User: The target is an exonuclease domain-containing protein from unclassified Verrucomicrobiota.

Target sequence: MDFTAIDFETANCARGSICAVGLVRVENGKTVATLNTLVDPRADFDRRCMSVHGITPDDVRGAPTFPEVWQKMRPFLYDNVVAHNAAFDMSCLHAALAEYRPPDAGEFDYICTLSISRRLRGRGGNRLDELARALGIGGFRHHDAYEDAAVCAEIFKIFETRTNVNAFKKRFFPPF

Starting nanobody, numbered sequentially: EVQLVESGGGLVQAGGSLRLSCVASGILDEKYLMAWYRQPPGNERDWVATIARDVTLYADSVKGRFTVSRDNAKNTLYLQMNSLEPEDTATYYCWDSRNKIWGQGTLVTVSS

All structures and binding changes here are computed predictions, not laboratory measurements.

For the first trial, assume V55→Y and S97→N are introduced into the binder. Is binding predicted to drop?

Advisor: Yes, it's predicted to drop sharply. In the starting design, CDR2's V55 rests against target K72 and P75, and CDR3's S97 hydrogen-bonds to target E27. The variant has no reliable placement. Tyrosine may be too bulky, but the two effects can't be separated.

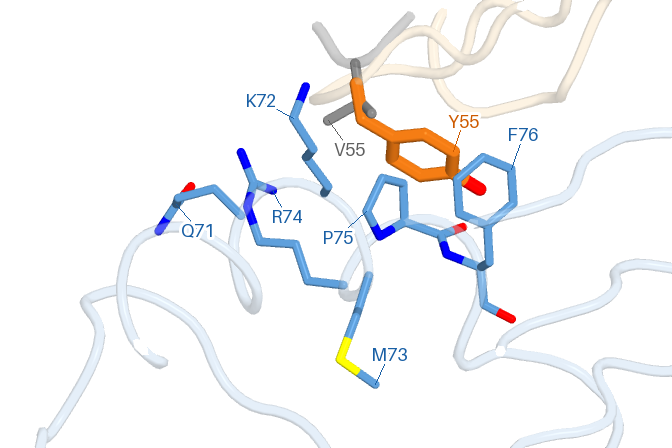
V55→Y overlaid on the earlier pose near target K72 and P75, with the old side chain gray, the new orange and target residues blue. Only one of the repeated predictions is pictured each time, with dashes for its possible hydrogen bonds; a bond that most other predictions lack is treated as absent in the text.

User: Consider A52→L. Does it raise, lower or preserve binding?

Advisor: It raises predicted binding, making this the current lead. In CDR2, leucine touches target P75 and F76 as alanine does, and perhaps covers this hydrophobic patch more fully. Binder L33 and T50 lose contact with F76, however.

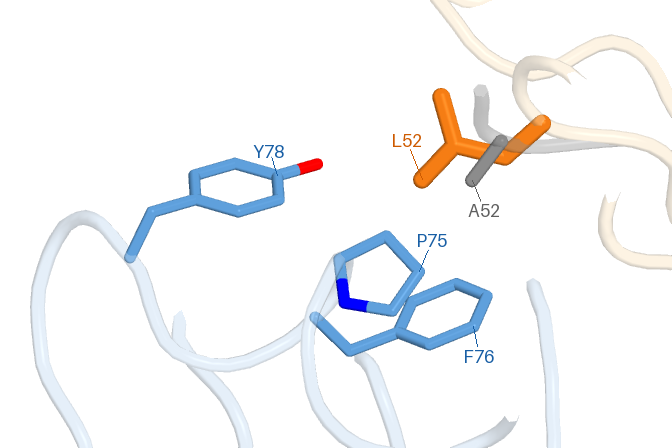
A52→L beside target P75, F76 and Y78.

User: Do M34→N, L52→A and L57→F together strengthen or weaken the complex?

Advisor: They strengthen the modelled complex greatly, and all three carry forward. In CDR2, F57 meets target A33, T34 and F76, where leucine meets K72 and F76. Alanine at 52 keeps F76 but releases P75, and CDR1 position 34 has no stable contact either way.

The binder shifts: its Y32 reaches target Y78, and its Y37 trades a hydrogen bond with the target's T31 backbone for one with E27's. The broad ring of F57 may favor this arrangement, though this trial doesn't isolate it.

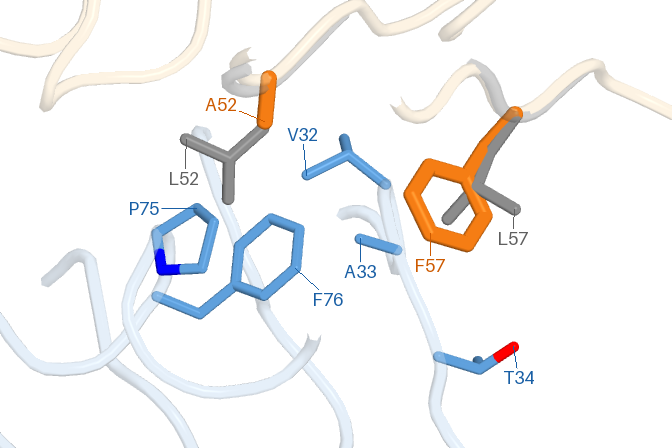
L57→F and L52→A near target A33, T34 and F76, with the old binder overlaid on the new pose.

User: Would a variant with L33→F and N99→R be a stronger or weaker candidate?

Advisor: Stronger, the predictions suggest, and it becomes the current lead. In CDR1, L33 touches target E27 and F76 and hydrogen-bonds to Y78 through its backbone. F33 loses that bond but spreads across R25, E27, V32, F76 and Y78. Binder K31 also gains a backbone hydrogen bond to target R74.

CDR3 position 99 has no lasting contact before or after. The ring's wider coverage is therefore the likelier explanation, although arginine could help indirectly.

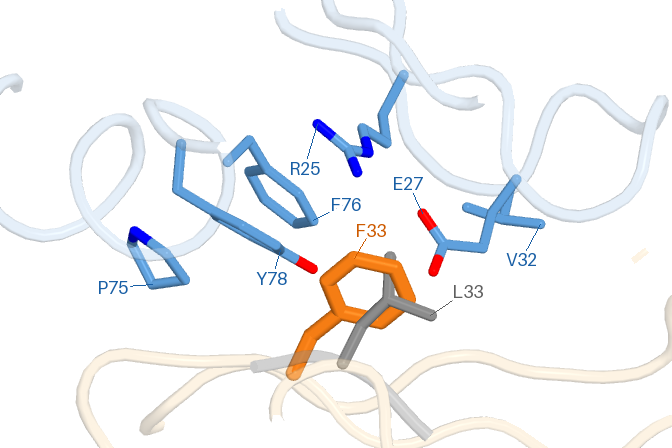
L33→F among target R25, E27, V32, F76 and Y78.

User: What's F57→S likely to do to binding?

Advisor: Likely diminish it greatly, so the current lead stays. No dependable pose emerges. A small, polar serine presumably can't replace the ring lying across target A33, T34 and F76.

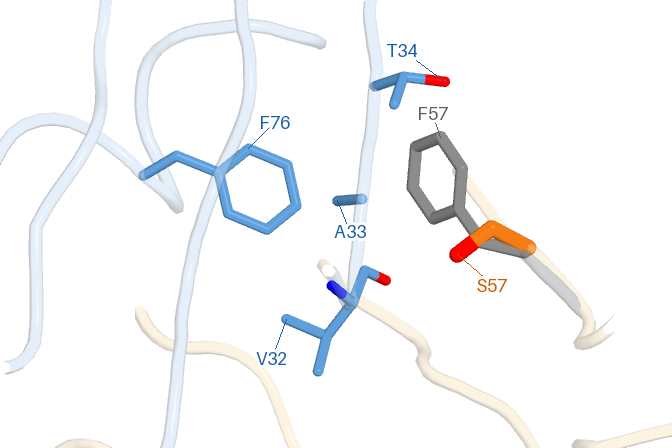
F57→S overlaid on the earlier pose near target A33, T34 and F76.

User: Assume Y32→F and S97→N are introduced. Is binding predicted to drop?

Advisor: Yes, predicted to drop steeply. CDR1's F32 still touches target Y78, and N97 keeps the hydrogen bond that serine now makes to it. Yet binder K31 loses its bond to target R74, and binder Y37 its bonds to E27 and N28. The contacts at the mutated positions don't explain this.

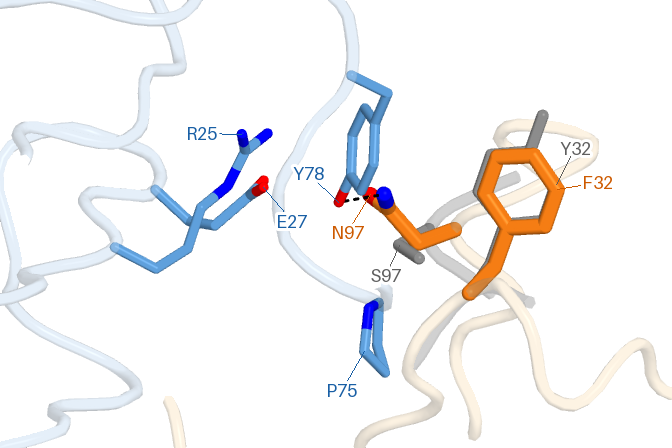
Y32→F and S97→N near target E27 and Y78.

User: Consider Y32→Q, F33→W and K100→S. Do they raise, lower or preserve binding?

Advisor: They lower predicted binding severely, leaving no trustworthy pose. Glutamine removes the ring beside target Y78, and tryptophan may crowd the space F33 occupies. Serine can't make the salt bridges from CDR3's K100 to target D2, E27 and D79. Any of these could be responsible.

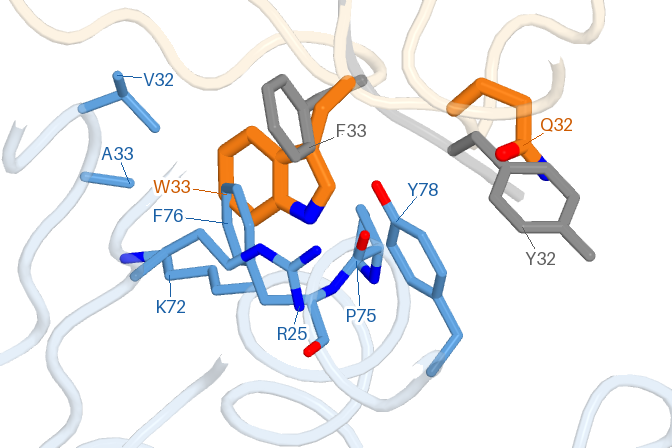
F33→W and Y32→Q overlaid on the earlier pose near target V32, F76 and Y78.

User: Do K31→R and A52→G strengthen or weaken the complex?

Advisor: They weaken it greatly in the prediction. CDR1's K31 lies against target R74 and D104, whereas R31 only grazes Y78. Glycine loses alanine's contacts with target P75 and F76, and binder R53 loses its hydrogen bond to the Q71 backbone. Removing the methyl group may loosen CDR2.

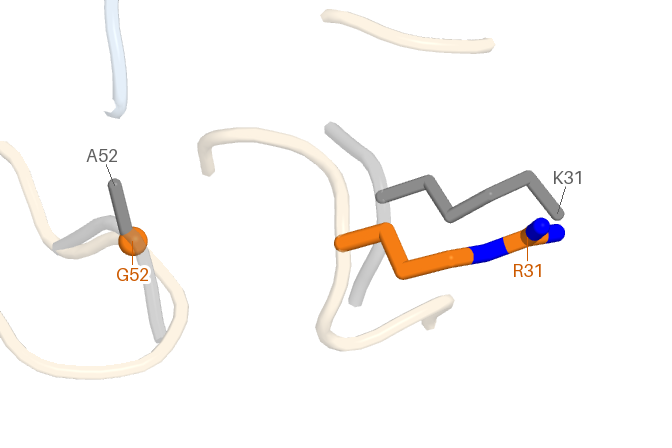
K31→R and A52→G, with the old binder overlaid on the new pose and no target residue close enough to draw.

User: Would a variant with F33→L, N34→M and F57→L be a stronger or weaker candidate?

Advisor: Much weaker, by the predictions. These mutations restore three starting residues. L33 lacks the ring's reach to target R25 and Y78, L57 keeps F76 but loses A33 and T34, and position 34 still has no stable contact. The binder shifts and regains its early hydrogen bonds to the target's T31 and V32 backbone, which apparently don't compensate.

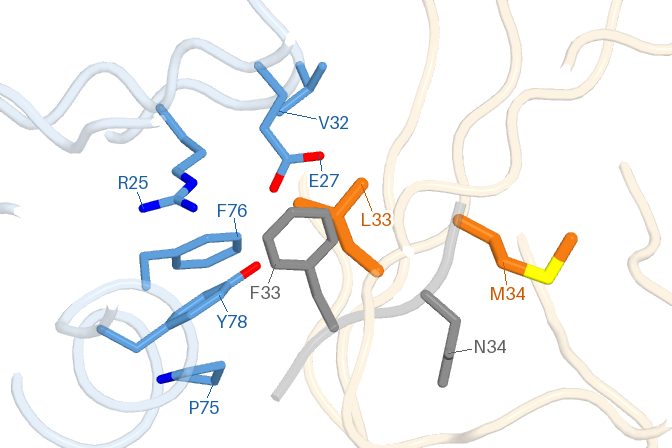
F33→L and N34→M near target R25, F76 and Y78.

User: What are A52→Y and R53→E likely to do to binding?

Advisor: Likely diminish it drastically, with no credible pose remaining. CDR2's R53 hydrogen-bonds to target Q71, leans on R74 and P75, and forms a salt bridge with D104. Glutamate would bring a negative charge toward that aspartate, while tyrosine may overfill the space beside target P75 and F76.

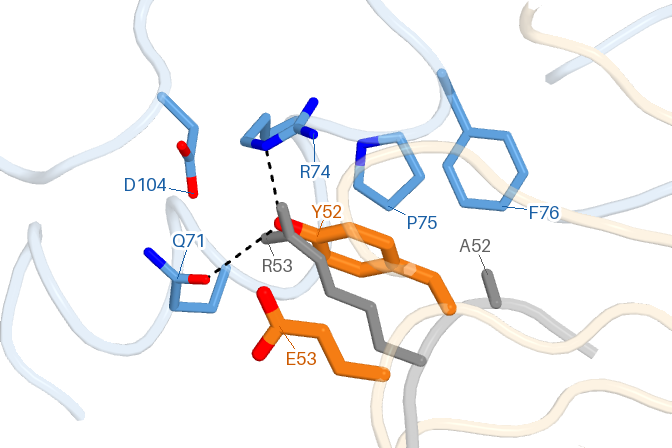
R53→E and A52→Y near target Q71, P75, F76 and D104.

User: Assume Y32→M and S97→F are introduced. Is binding predicted to drop?

Advisor: Yes, a large drop is predicted, and the placement becomes uncertain. Both original residues engage target Y78. Methionine gives up the aromatic contact, and phenylalanine adds bulk without serine's hydrogen-bonding hydroxyl, so either could disturb this site.

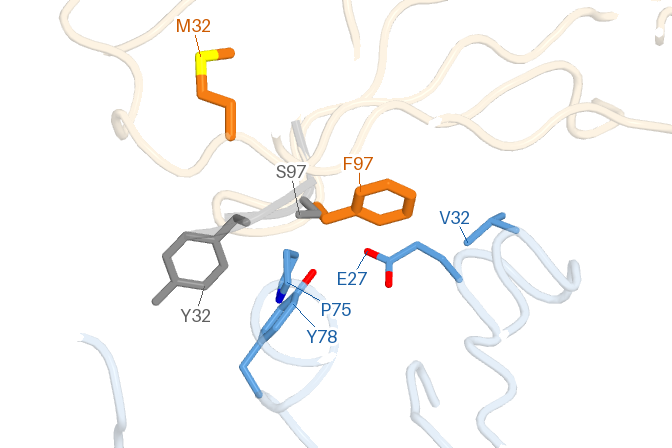
S97→F and Y32→M overlaid on the earlier pose near target E27 and Y78.

User: Consider Y32→R, F57→K and S97→D. Do they raise, lower or preserve binding?

Advisor: They lower predicted binding heavily, and no convincing pose forms. Two charges replace the neutral partners of target Y78, and a third replaces the ring over A33, T34 and F76. Burying charge against these uncharged residues is probably costly.

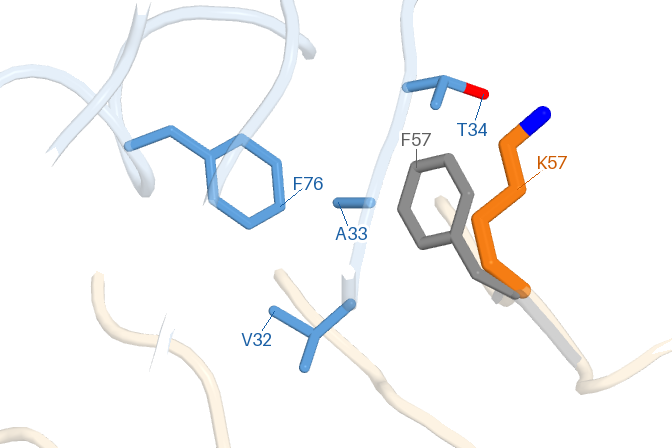
F57→K overlaid on the earlier pose near target A33, T34 and F76.

User: Does K31→R alone strengthen or weaken the complex?

Advisor: It weakens the modelled complex, though less than when paired with A52→G, suggesting that glycine adds its own cost. Arginine keeps lysine's backbone hydrogen bond to target R74 and its contacts with R74 and D104. Its positive charge now sits close to R74's, however, and may be repelled. Binder Y37 also loses its bonds to target E27 and N28.

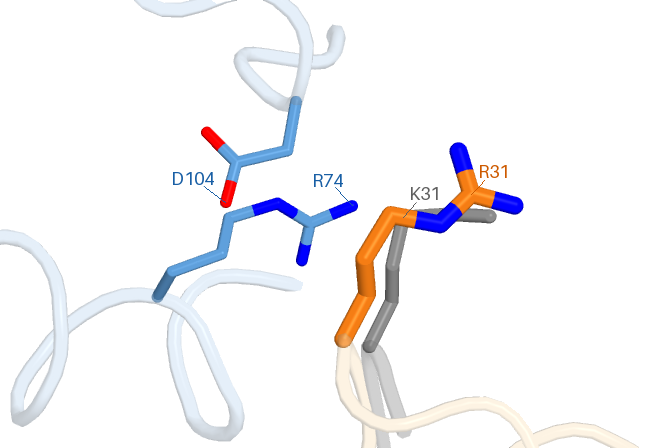
K31→R beside target R74 and D104.

User: Would the A52→T variant be a stronger or weaker candidate?

Advisor: Neither; it's predicted to be about equivalent, and the current lead keeps alanine. Threonine touches the same target residues, P75 and F76, so a little extra bulk seems tolerable. Binder K31 loses its hold on target R74 and binder Y37 gains contact with K30, with little net effect.

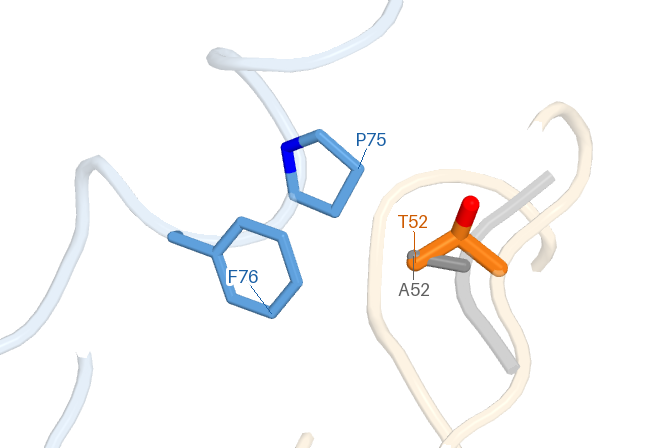
A52→T beside target P75 and F76.

User: What are E30→Q, A52→G and F57→S likely to do to binding?

Advisor: Likely diminish it greatly, and the pose is unresolved. CDR1's E30 only brushes target P75, while the other two mutations strip away side chains touching F76. F57→S causes a large predicted loss alone, so this says little about E30→Q.

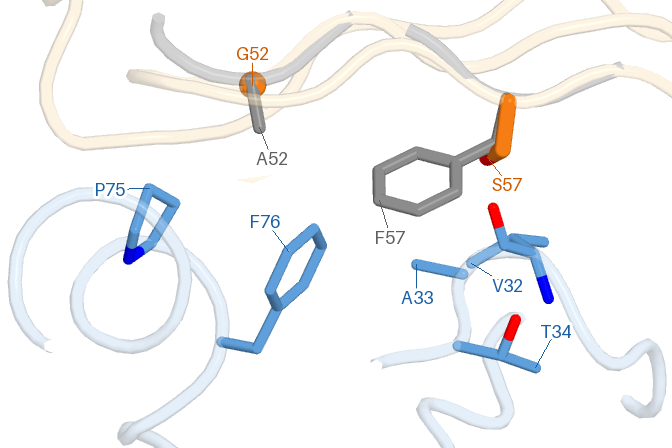
F57→S and A52→G overlaid on the earlier pose near target A33, T34, P75 and F76.

User: Assume Y32→T and T50→V are introduced. Is binding predicted to drop?

Advisor: Yes, predicted to fall a long way. T32 loses tyrosine's contact with target Y78. In CDR2, valine resembles threonine in shape but lacks the hydroxyl that bonds to the target's V32 backbone. The binder shifts and neither new residue keeps a stable contact, so both may contribute.

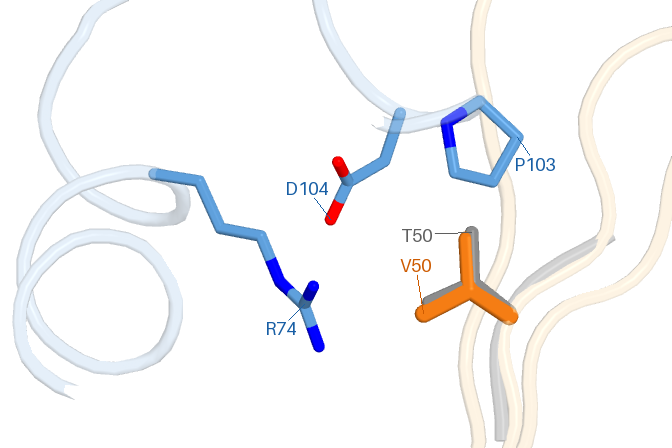
T50→V with target R74, P103 and D104, the old binder overlaid on the new pose.

User: Consider F57→L alone. Does it raise, lower or preserve binding?

Advisor: It lowers predicted binding sharply, with no reliable pose. Leucine serves in the starting arrangement, but the current lead seems to need more than hydrophobicity here. Phenylalanine's longer, flatter side chain probably suits the span across target A33, T34 and F76.

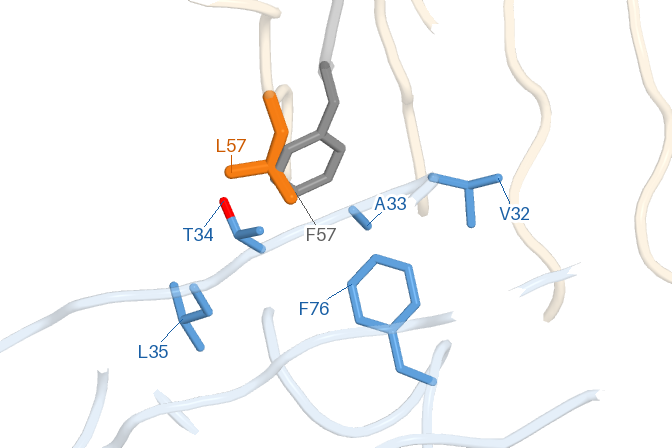
F57→L overlaid on the earlier pose near target A33, T34 and F76.

User: Do K31→Y and R53→Y strengthen or weaken the complex?

Advisor: They weaken the predicted complex greatly. Y31 still touches target R74 and D104 but loses the backbone hydrogen bond. Y53 merely rests against target Q71, without arginine's hydrogen bonds or its salt bridge to D104. Aromatic bulk seems a poor substitute for those polar links.

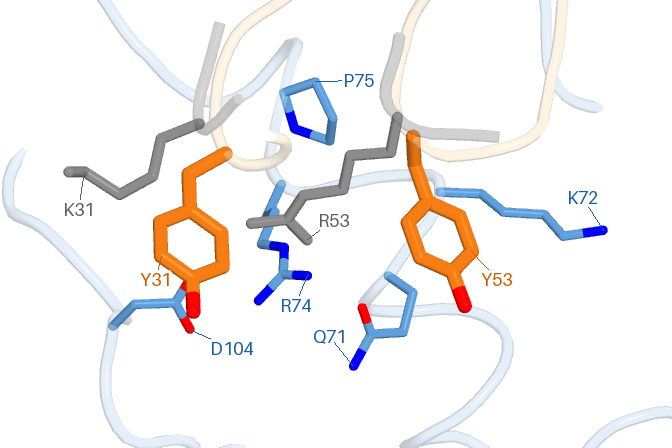
R53→Y and K31→Y near target Q71, R74 and D104.

User: Which design is best overall?

Advisor: The lead from the fourth trial, carrying L33→F, M34→N, L57→F and N99→R. It has a confidently modelled interface and is predicted to bind far better than the start.

Its sequence: EVQLVESGGGLVQAGGSLRLSCVASGILDEKYFNAWYRQPPGNERDWVATIARDVTFYADSVKGRFTVSRDNAKNTLYLQMNSLEPEDTATYYCWDSRRKIWGQGTLVTVSS

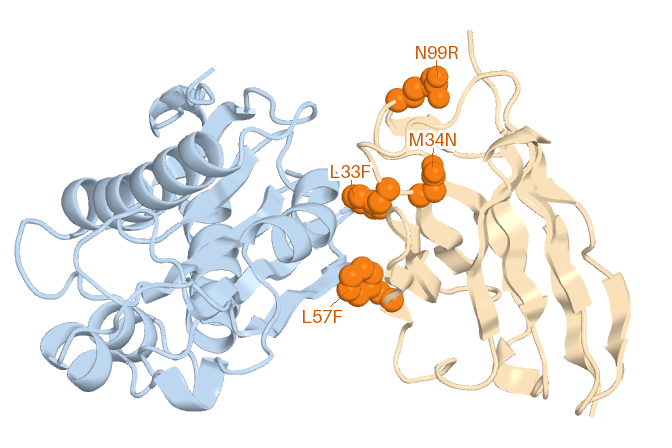
The whole final complex, with the target pale blue, the binder pale orange and side chains that differ from the start as orange spheres.

User: What does this target want from a binder?

Advisor: The predictions favor phenylalanines at binder positions 33 and 57, both touching target F76. The case for F57 is firmest, since serine and leucine each lose heavily as single mutations. Between them, position 52 suits alanine or threonine, while leucine helps in the starting design.

Polar contacts surround this core. K31 is preferred over arginine beside target R74. With less direct evidence, the predictions favor keeping Y32 and S97 at target Y78, T50's hydroxyl at the V32 backbone, R53 at Q71 and D104, and K100 at D2, E27 and D79. Framework Y37 and CDR3's W95 also hydrogen-bond to target E27, and framework E44 and D46 pair with target K30, though no trial tests them.

The predictions argue against shrinking F57, and probably against glycine at 52, charges against the uncharged patches, or removing the positive residues that face the target's acidic ones.